Client: Here is the target, a flagellar protein from Bacillota: MLHQQAQKQQGVKLSAHAQKRLQQRDIVLGEADMAKINKAVQQAADKGAKDSLLLYGDMALIASVKNKTVVTAMDGQSMKDHVFTNIDSAVVIK

And here is the starting antibody Fv: VH: QVQLLESGAELARPGASVKLSCKASGYDFALFSMQWVRQRPGQGLEWIGAILPIVDLIRYSQKFKGKATLTADTSSSTASMQLSSLASEDSAVYYCARILQFTSYWGQGTSVTVSS VL: DIQMTQSPSSLSASLGGKVTITCKANQDIDDDLAWYQHKPGKGPRLLIYYASNLQSGISSRFSGSGSGRDYSFSISNLEPEDAATYYCLQLDSYPRTFGGGTKLEIK

Here is the predicted structure of the unmutated complex.
């Protein structure tokens, strides 16, 4: 744990809310998952996004690119039922 | 290179509808919001709305709800805006644009003229 | 919705001079403000992003500053091609909103 956290010190973090949403769905993000998410946030940053939609399998993540933080997580079917005030692009994580 | 190519000029009668199109190339169309902006003669720029095609997420300025309808066809990389119940105040140049925080690409503009 | 109040609505200035244009938001927009140049017959051109960053390929005669609700844009050493209408655009939230514009004439 300490070793993994040190390797990701510049990387994206999960908000408490995002962690709770993932736990509610029994989703555990491993080191490889977080590496892909970090890369996706960097891609959004390079393109000038402020807030980005990350599509990762059946999961949708809302990320603050400025704060390098996943703000919430949801399933893809819930996307149309939510108001996303600032999403101007998406990244598909394969 | 990112390019946005808008459809040609439109002449319409009051009460008619027109559909403007914007064909995108040079990027993954589905992953970026396409935005629409107009400029009436002698007036400033007005933001109309945006669509993010991959999830069909659409936002409108309050002024244009009921006037504009945004769609996107990812198979042809084309965003469209239908303007309904045209009136003389809808005469303007209409732009499509991909607007992000530090980059933007704009179409050349489509002139719509509404006259009796 | 966020309202952007841009001043002045028009101005005239001499070659080689300097002008400053302001935009005030009705709420904090966290530096999510862009400055655009618009000339007849062309699409708008991005000059400044995130309130103060010069877009690639844009002359350093253009500059932006400000924070919170209050933002300024300046053009130094005016050239004839600077005659245009200038707009601020807030990108903090949807709907996006433009300032009313400033028409700059070079005399």
């Amino acid at each position: 744990m300490l070793h993994q956290q040190a390797q990701k010190q510049q990387g994206v973090k999960l908000s408490a809310h995002a962690q709770k949403r993932l736990q509610q769905r029994d989703i555990v993000l491993g080191e490889a998952d977080m590496a892909k998410i970090n890369k996706a946030v960097q891609q959004a940053a390079d393109k000038g996004a402020k807030d980005s939609l990350l599509l990762y399998g059946d999961m949708a993540l809302i990320a603050s690119v400025k704060n390098k933080t996943v703000v919430t997580a949801m399933d893809g079917q819930s996307m149309k039922d939510h108001v996303f005030t600032n999403i101007d692009s998406a990244v598909v994580i394969k | 290179q990112v390019q946005l190519l808008e459809s040609g000029a439109e002449l319409a009668r009051p009460g008619a509808s027109v559909k403007l199109s914007c064909k995108a190339s040079g990027y993954d169309f589905a992953l970026f919001s396409m935005q629409w902006v107009r400029q009436r003669p002698g007036q400033g720029l007005e933001w109309i709305g945006a669509i993010l095609p991959i999830v069909d997420l659409i936002r409108y300025s309050q002024k244009f709800k009921g006037k504009a309808t945004l769609t996107a066809d990812t198979s042809s990389s084309t965003a469209s805006m239908q303007l309904s119940s045209l009136a003389s105040e809808d005469s303007a140049v209409y732009y499509c644009a991909r607007i992000l925080q530090f980059t933007s690409y704009w179409g050349q503009g489509t002139s719509v003229t509404v006259s009796s | 919705d966020i309202q952007m109040t841009q001043s002045p609505s028009s101005l005239s200035a001499s070659l080689g001079g300097k002008v400053t244009i302001t935009c005030k938001a009705n709420q904090d927009i966290d530096d999510d403000l862009a400055w655009y140049q618009h000339k007849p017959g062309k699409g708008p051109r991005l000059l400044i992003y995130y309130a103060s960053n010069l877009q690639s390929g844009i002359s350093s005669r253009f500059s932006g500053s400000g924070s919170g609700r209050d933002y300024s844009f300046s053009i130094s050493n005016l050239e004839p091609e600077d005659a245009a209408t200038y707009y601020c655009l807030q990108l903090d939230s949807y709907p996006r909103t433009f300032g009313g514009g400033t028409k700059l004439e070079i005399k």

Where do they meet?

Consultant: Each effect I describe rests on a computed assessment of a predicted interface; neither structures nor outcomes are measured. Numbering is sequential along each chain, and residues without a heavy-chain or light-chain label are the target's.

The heavy chain meets D46 to K50, the hydrophobic strand residues L53 and L55, and the stretch from F84 to A90. The light chain makes salt bridges with K50, K66 and D88.

Client: What does heavy-chain L52W with light-chain Y50K do?

Consultant: That variant is predicted to bind much more weakly, with no reliable placement. The CDR-H2 leucine rests against S89, where tryptophan may not fit, while the CDR-L2 tyrosine only grazes G48. Either mutation could be responsible.

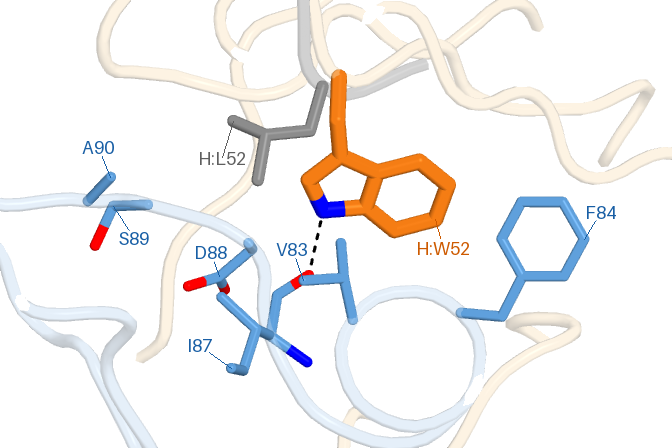
Heavy-chain L52W near I87, D88 and S89, with the old side chain gray, the new one orange and target residues blue. The close-ups each come from a single predicted structure, whose polar contacts are dashed; some don't hold up in repeat predictions, and the text doesn't count them.

Client: And heavy-chain Q101L, in CDR-H3?

Consultant: The modelled interaction is essentially unchanged. Leucine keeps the backbone hydrogen bond to G48 and the packing against G48 and K50, adding A49. The glutamine amide appears dispensable.

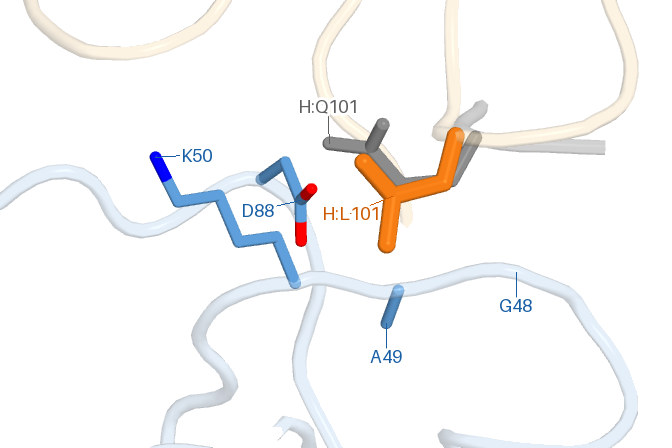
Heavy-chain Q101L beside G48, A49 and K50.

Client: What about heavy-chain S33G, in CDR-H1?

Consultant: Predicted binding stays about level. Glycine loses serine's packing against D88 but preserves their backbone hydrogen bond, which needs no side chain.

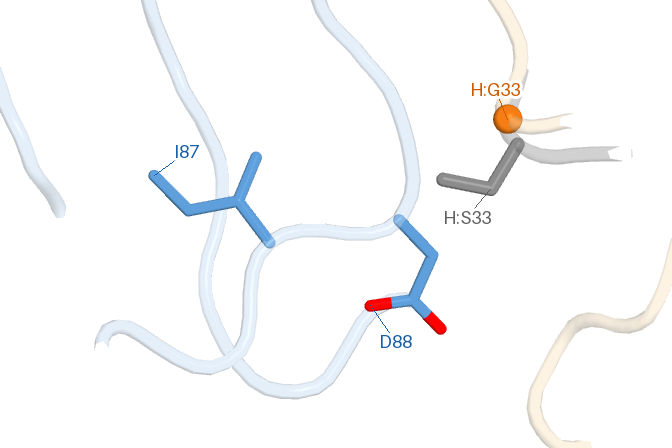
Heavy-chain S33G beside I87 and D88.

Client: Does heavy-chain I99L matter?

Consultant: It makes little predicted difference. This CDR-H3 isoleucine only brushes D88, and leucine has no consistent target contact, so little is at stake.

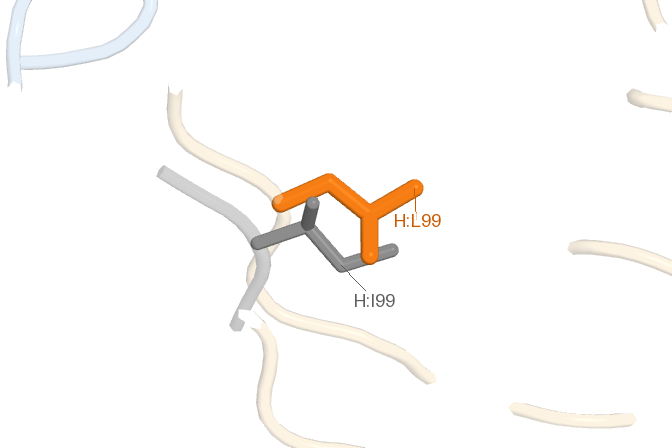
Heavy-chain I99L, with no target residue near enough to draw.

Client: How does heavy-chain Q101E fare?

Consultant: It is predicted to bind about as well as the parent sequence. The G48 and K50 contacts survive. Glutamate puts negative charge near D88, and light-chain R96 loses its salt bridge there, without evident cost.

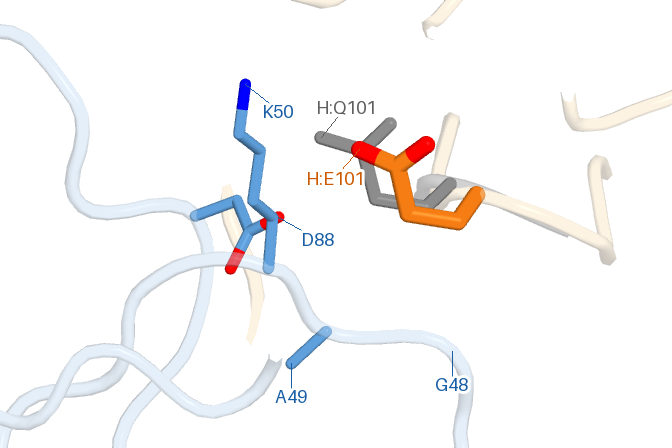
Heavy-chain Q101E near G48, K50 and D88.

Client: And heavy-chain Q101T?

Consultant: The modelled interaction holds steady. The shorter threonine gives up packing against G48 and K50 but keeps the G48 backbone bond. All three replacements retain that bond, suggesting it matters more than the side chain.

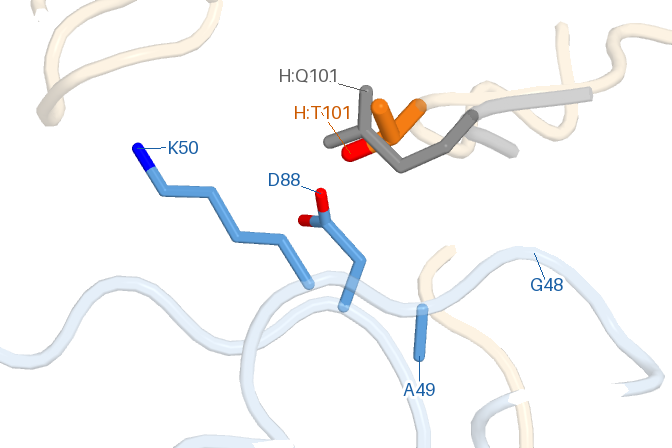
Heavy-chain Q101T near G48, A49 and K50.

Client: What happens with heavy-chain F102L and light-chain D30T?

Consultant: Predicted binding hardly moves. In CDR-H3, phenylalanine covers D46, K47 and G48, whereas leucine reaches only G48. In CDR-L1, threonine trades aspartate's K66 salt bridge for a hydrogen bond to K50. The parent sequence remains the starting one.

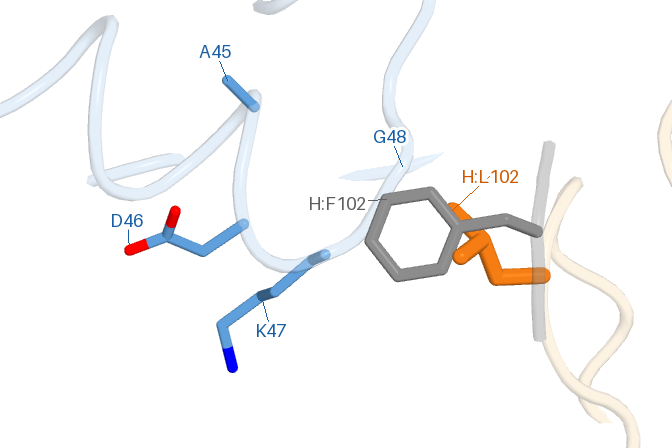
Heavy-chain F102L beside D46, K47 and G48.

Client: What about heavy-chain I54D, in CDR-H2?

Consultant: The modelled interaction gets far weaker, and no dependable complex emerges. Isoleucine lies against L55. Aspartate would probably have to shed water beside that hydrophobic side chain for little in return.

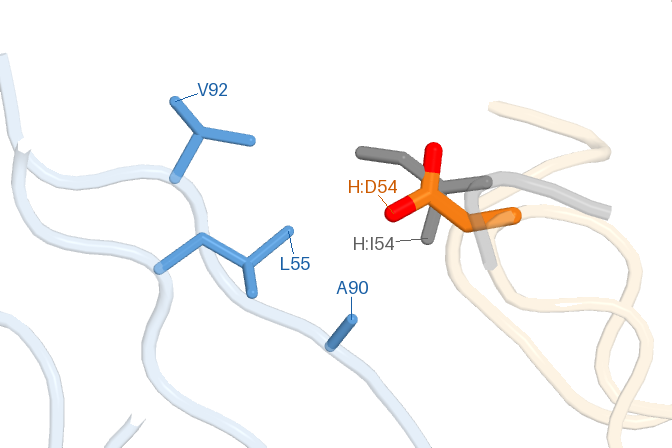
Heavy-chain I54D near L55, A90 and V92.

Client: And heavy-chain L31P/S33K?

Consultant: This pair is predicted to bind much more weakly, without a trustworthy arrangement. The original residues hydrogen-bond backbone to backbone with A90 and D88, respectively. Proline could distort that pairing, or lysine could crowd it.

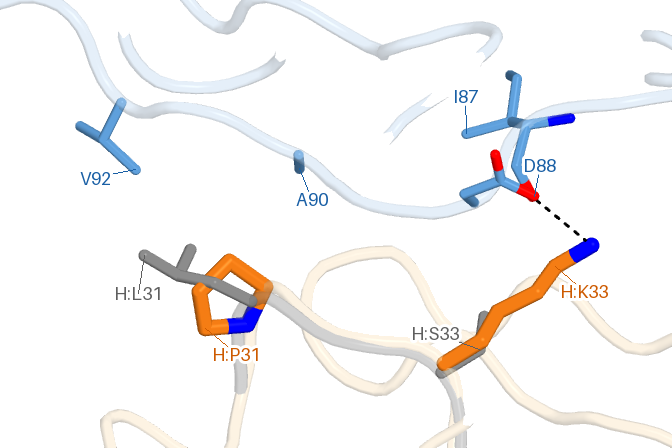
Heavy-chain L31P/S33K near I87, D88 and A90.

Client: How does heavy-chain F32V/R59H do?

Consultant: It is predicted to bind more tightly and becomes the parent sequence. In CDR-H1, valine only skims K47 and S89, where phenylalanine packs. In CDR-H2, histidine hydrogen-bonds to the T85 backbone, replacing arginine's bond to I87.

Light-chain Y94 picks up the I87 backbone, and heavy-chain F102 gains a G48 backbone bond, though some contacts go, including light-chain D30's salt bridge. Smaller side chains may let the loops settle differently, but neither mutation can be credited alone.

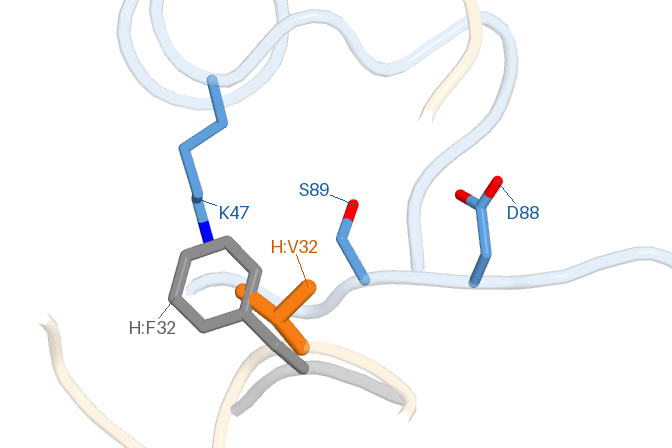
Heavy-chain F32V near K47, D88 and S89.

Client: What does heavy-chain S33R/V55Q do on that background?

Consultant: Modelled binding gets much weaker, leaving the placement uncertain. The serine sits against D88, and the CDR-H2 valine against L53. With glycine tolerated at heavy-chain 33, arginine, like lysine, may be too long despite its complementary charge. However, both come with another mutation, and here glutamine could spoil a hydrophobic contact.

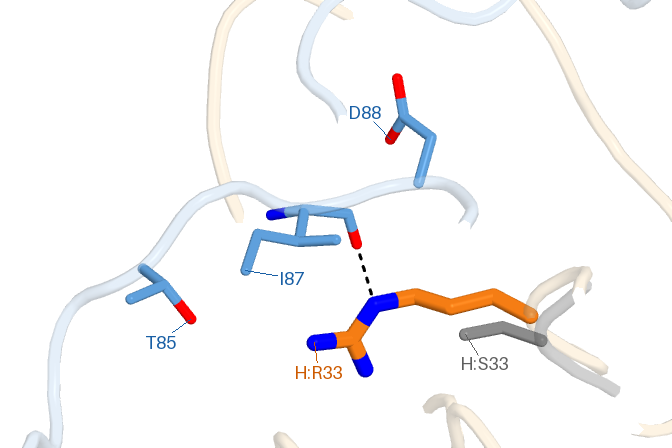
Heavy-chain S33R near T85, I87 and D88.

Client: And light-chain R96Y, in CDR-L3?

Consultant: The modelled interaction gets stronger, so this mutation is carried forward. Arginine's hydrogen bond to N86 and salt bridge with D88 disappear, and tyrosine scarcely reaches D88. Meanwhile, heavy-chain S33 and H59 gain hydrogen bonds to the I87 and F84 backbones, and heavy-chain L57 meets F84, although heavy-chain F102 loses its G48 bond. The benefit may be indirect, through better seating of the heavy chain.

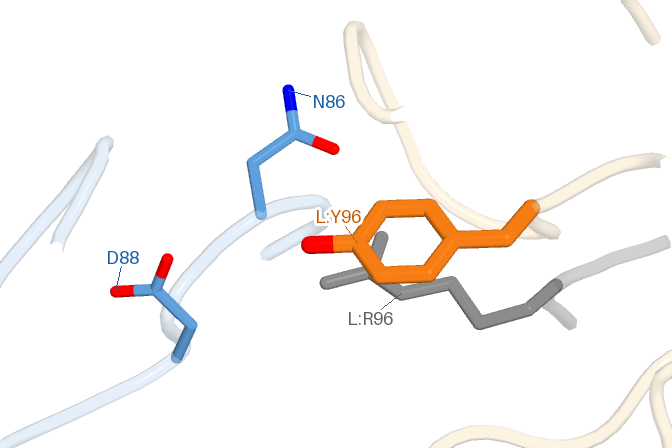
Light-chain R96Y beside N86 and D88.

Client: What about light-chain D32L/L91R?

Consultant: No clear change in binding is predicted. In CDR-L1, leucine still contacts K50 but forfeits aspartate's salt bridges with K50 and K66. In CDR-L3, arginine stays at the fringe of K50, like the leucine it replaces. Those bridges seem expendable, unless the mutations offset each other.

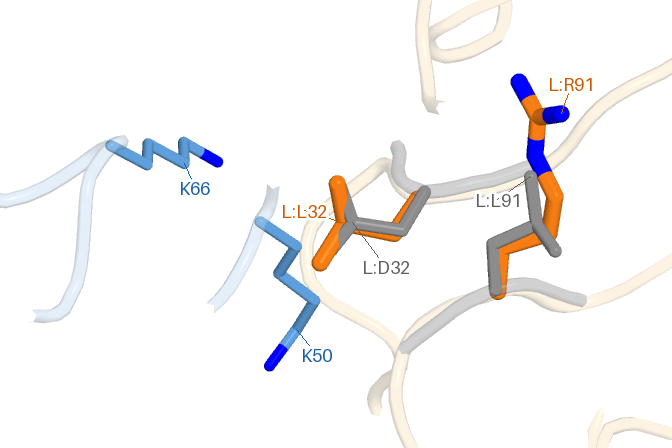
Light-chain D32L/L91R near K50 and K66.

Client: And heavy-chain L31I with light-chain D92Y?

Consultant: That variant is predicted to bind more weakly. Isoleucine preserves both the backbone bond and the packing with A90. In CDR-L3, tyrosine loses aspartate's K50 salt bridge and N86 hydrogen bond, while heavy-chain H59 loses contact with F84 and T85. This points toward the light-chain mutation, without isolating it.

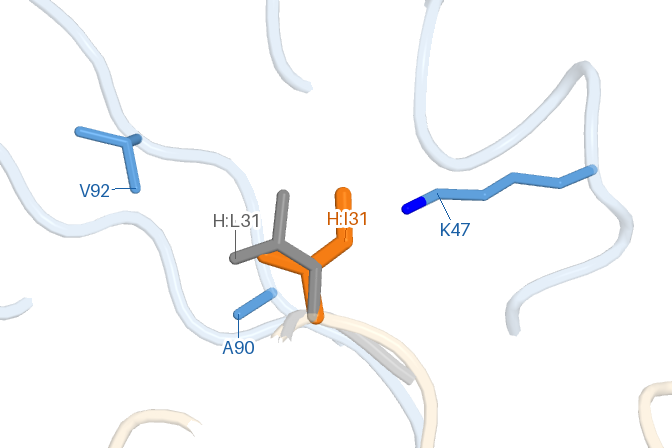
Heavy-chain L31I near K47, A90 and V92.

Client: How about heavy-chain D56S with light-chain D30S?

Consultant: Predicted binding is comparable to that of the parent sequence. The CDR-H2 aspartate's salt bridge with K80 goes, as do the light-chain bridges with K66, although light-chain S30 keeps a backbone hydrogen bond to K66. These charge pairs may be too exposed to water to contribute much.

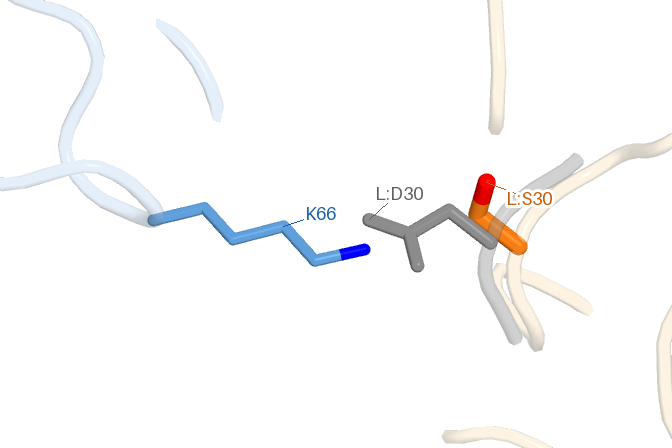
Light-chain D30S beside K66.

Client: What does heavy-chain I54N do?

Consultant: The modelled interaction becomes far weaker. Asparagine hardly reaches L55, and heavy-chain H59 and light-chain Y94 both lose packing against T85. Since this neutral residue is penalized along with aspartate, losing the hydrophobic contact is a likelier cause than charge alone.

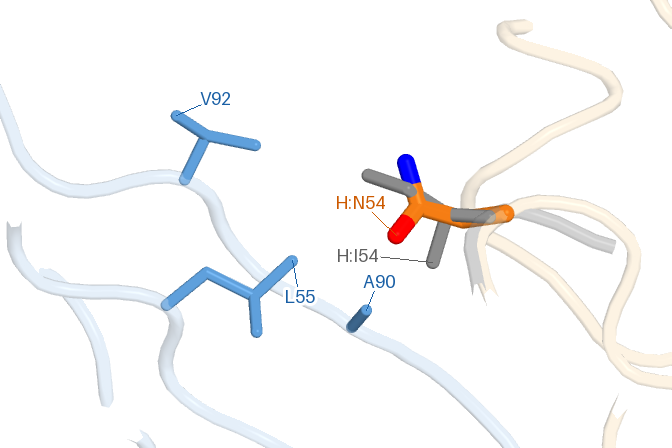
Heavy-chain I54N near L55, A90 and V92.

Client: And light-chain D32T/Q55L?

Consultant: This variant is predicted to bind more tightly and becomes the parent sequence. Threonine stays against K50 without aspartate's bridges to K50 and K66, and light-chain D92 loses its N86 hydrogen bond. Neither glutamine nor leucine at the CDR-L2 position has a consistent target contact. The contacts do not explain the gain or show which mutation supplies it.

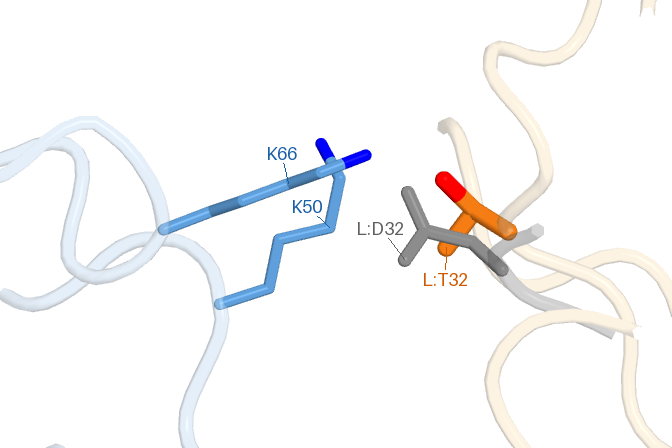
Light-chain D32T near K50 and K66.

Client: What about light-chain Y94F, in CDR-L3?

Consultant: Modelled binding is about the same, so tyrosine stays. Phenylalanine retains the backbone bond and packing with N86 but loses the hydrogen bond to the I87 backbone. The hydroxyl therefore appears optional.

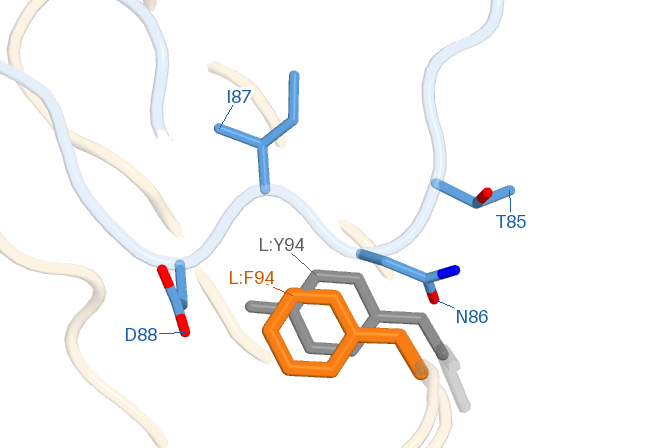
Light-chain Y94F beside N86 and I87.

Client: Which design comes out best overall?

Consultant: The one combining heavy-chain F32V/R59H with light-chain D32T/Q55L/R96Y: VH: QVQLLESGAELARPGASVKLSCKASGYDFALVSMQWVRQRPGQGLEWIGAILPIVDLIHYSQKFKGKATLTADTSSSTASMQLSSLASEDSAVYYCARILQFTSYWGQGTSVTVSS VL: DIQMTQSPSSLSASLGGKVTITCKANQDIDDTLAWYQHKPGKGPRLLIYYASNLLSGISSRFSGSGSGRDYSFSISNLEPEDAATYYCLQLDSYPYTFGGGTKLEIK

It is predicted to bind much more tightly than the starting antibody, with a confidently modelled interface.

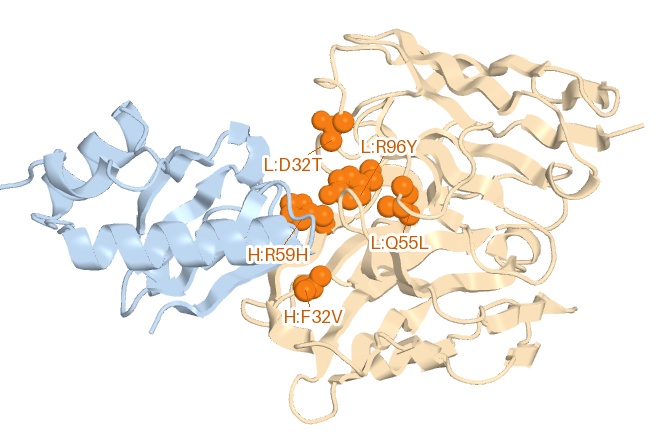
The final complex, with the target pale blue, the binder pale orange and side chains differing from the start as orange spheres.

Client: So what does this target want from a binder?

Consultant: The predictions favor backbone pairing supported by hydrophobic packing. Heavy-chain 31, 33 and 101 bond to the backbones of A90, D88 and G48. A small residue suits heavy-chain 33, while heavy-chain 101 accepts varied side chains. The clearest preference is for hydrophobic isoleucine at heavy-chain 54, against L55. Heavy-chain L52 and V55 continue the packing at S89 and L53, and light-chain 94 holds N86 with either aromatic ring tried.

Salt bridges count for less than their chemistry suggests. The models prefer tyrosine to arginine at light-chain 96 and tolerate losing the bridges to K66 and K80, though light-chain D92 appears worth keeping opposite K50.

They disfavor aspartate and asparagine at heavy-chain 54. On the weaker evidence of paired mutations, they also argue against proline at heavy-chain 31, long basic residues at heavy-chain 33, tryptophan at heavy-chain 52 and glutamine at heavy-chain 55.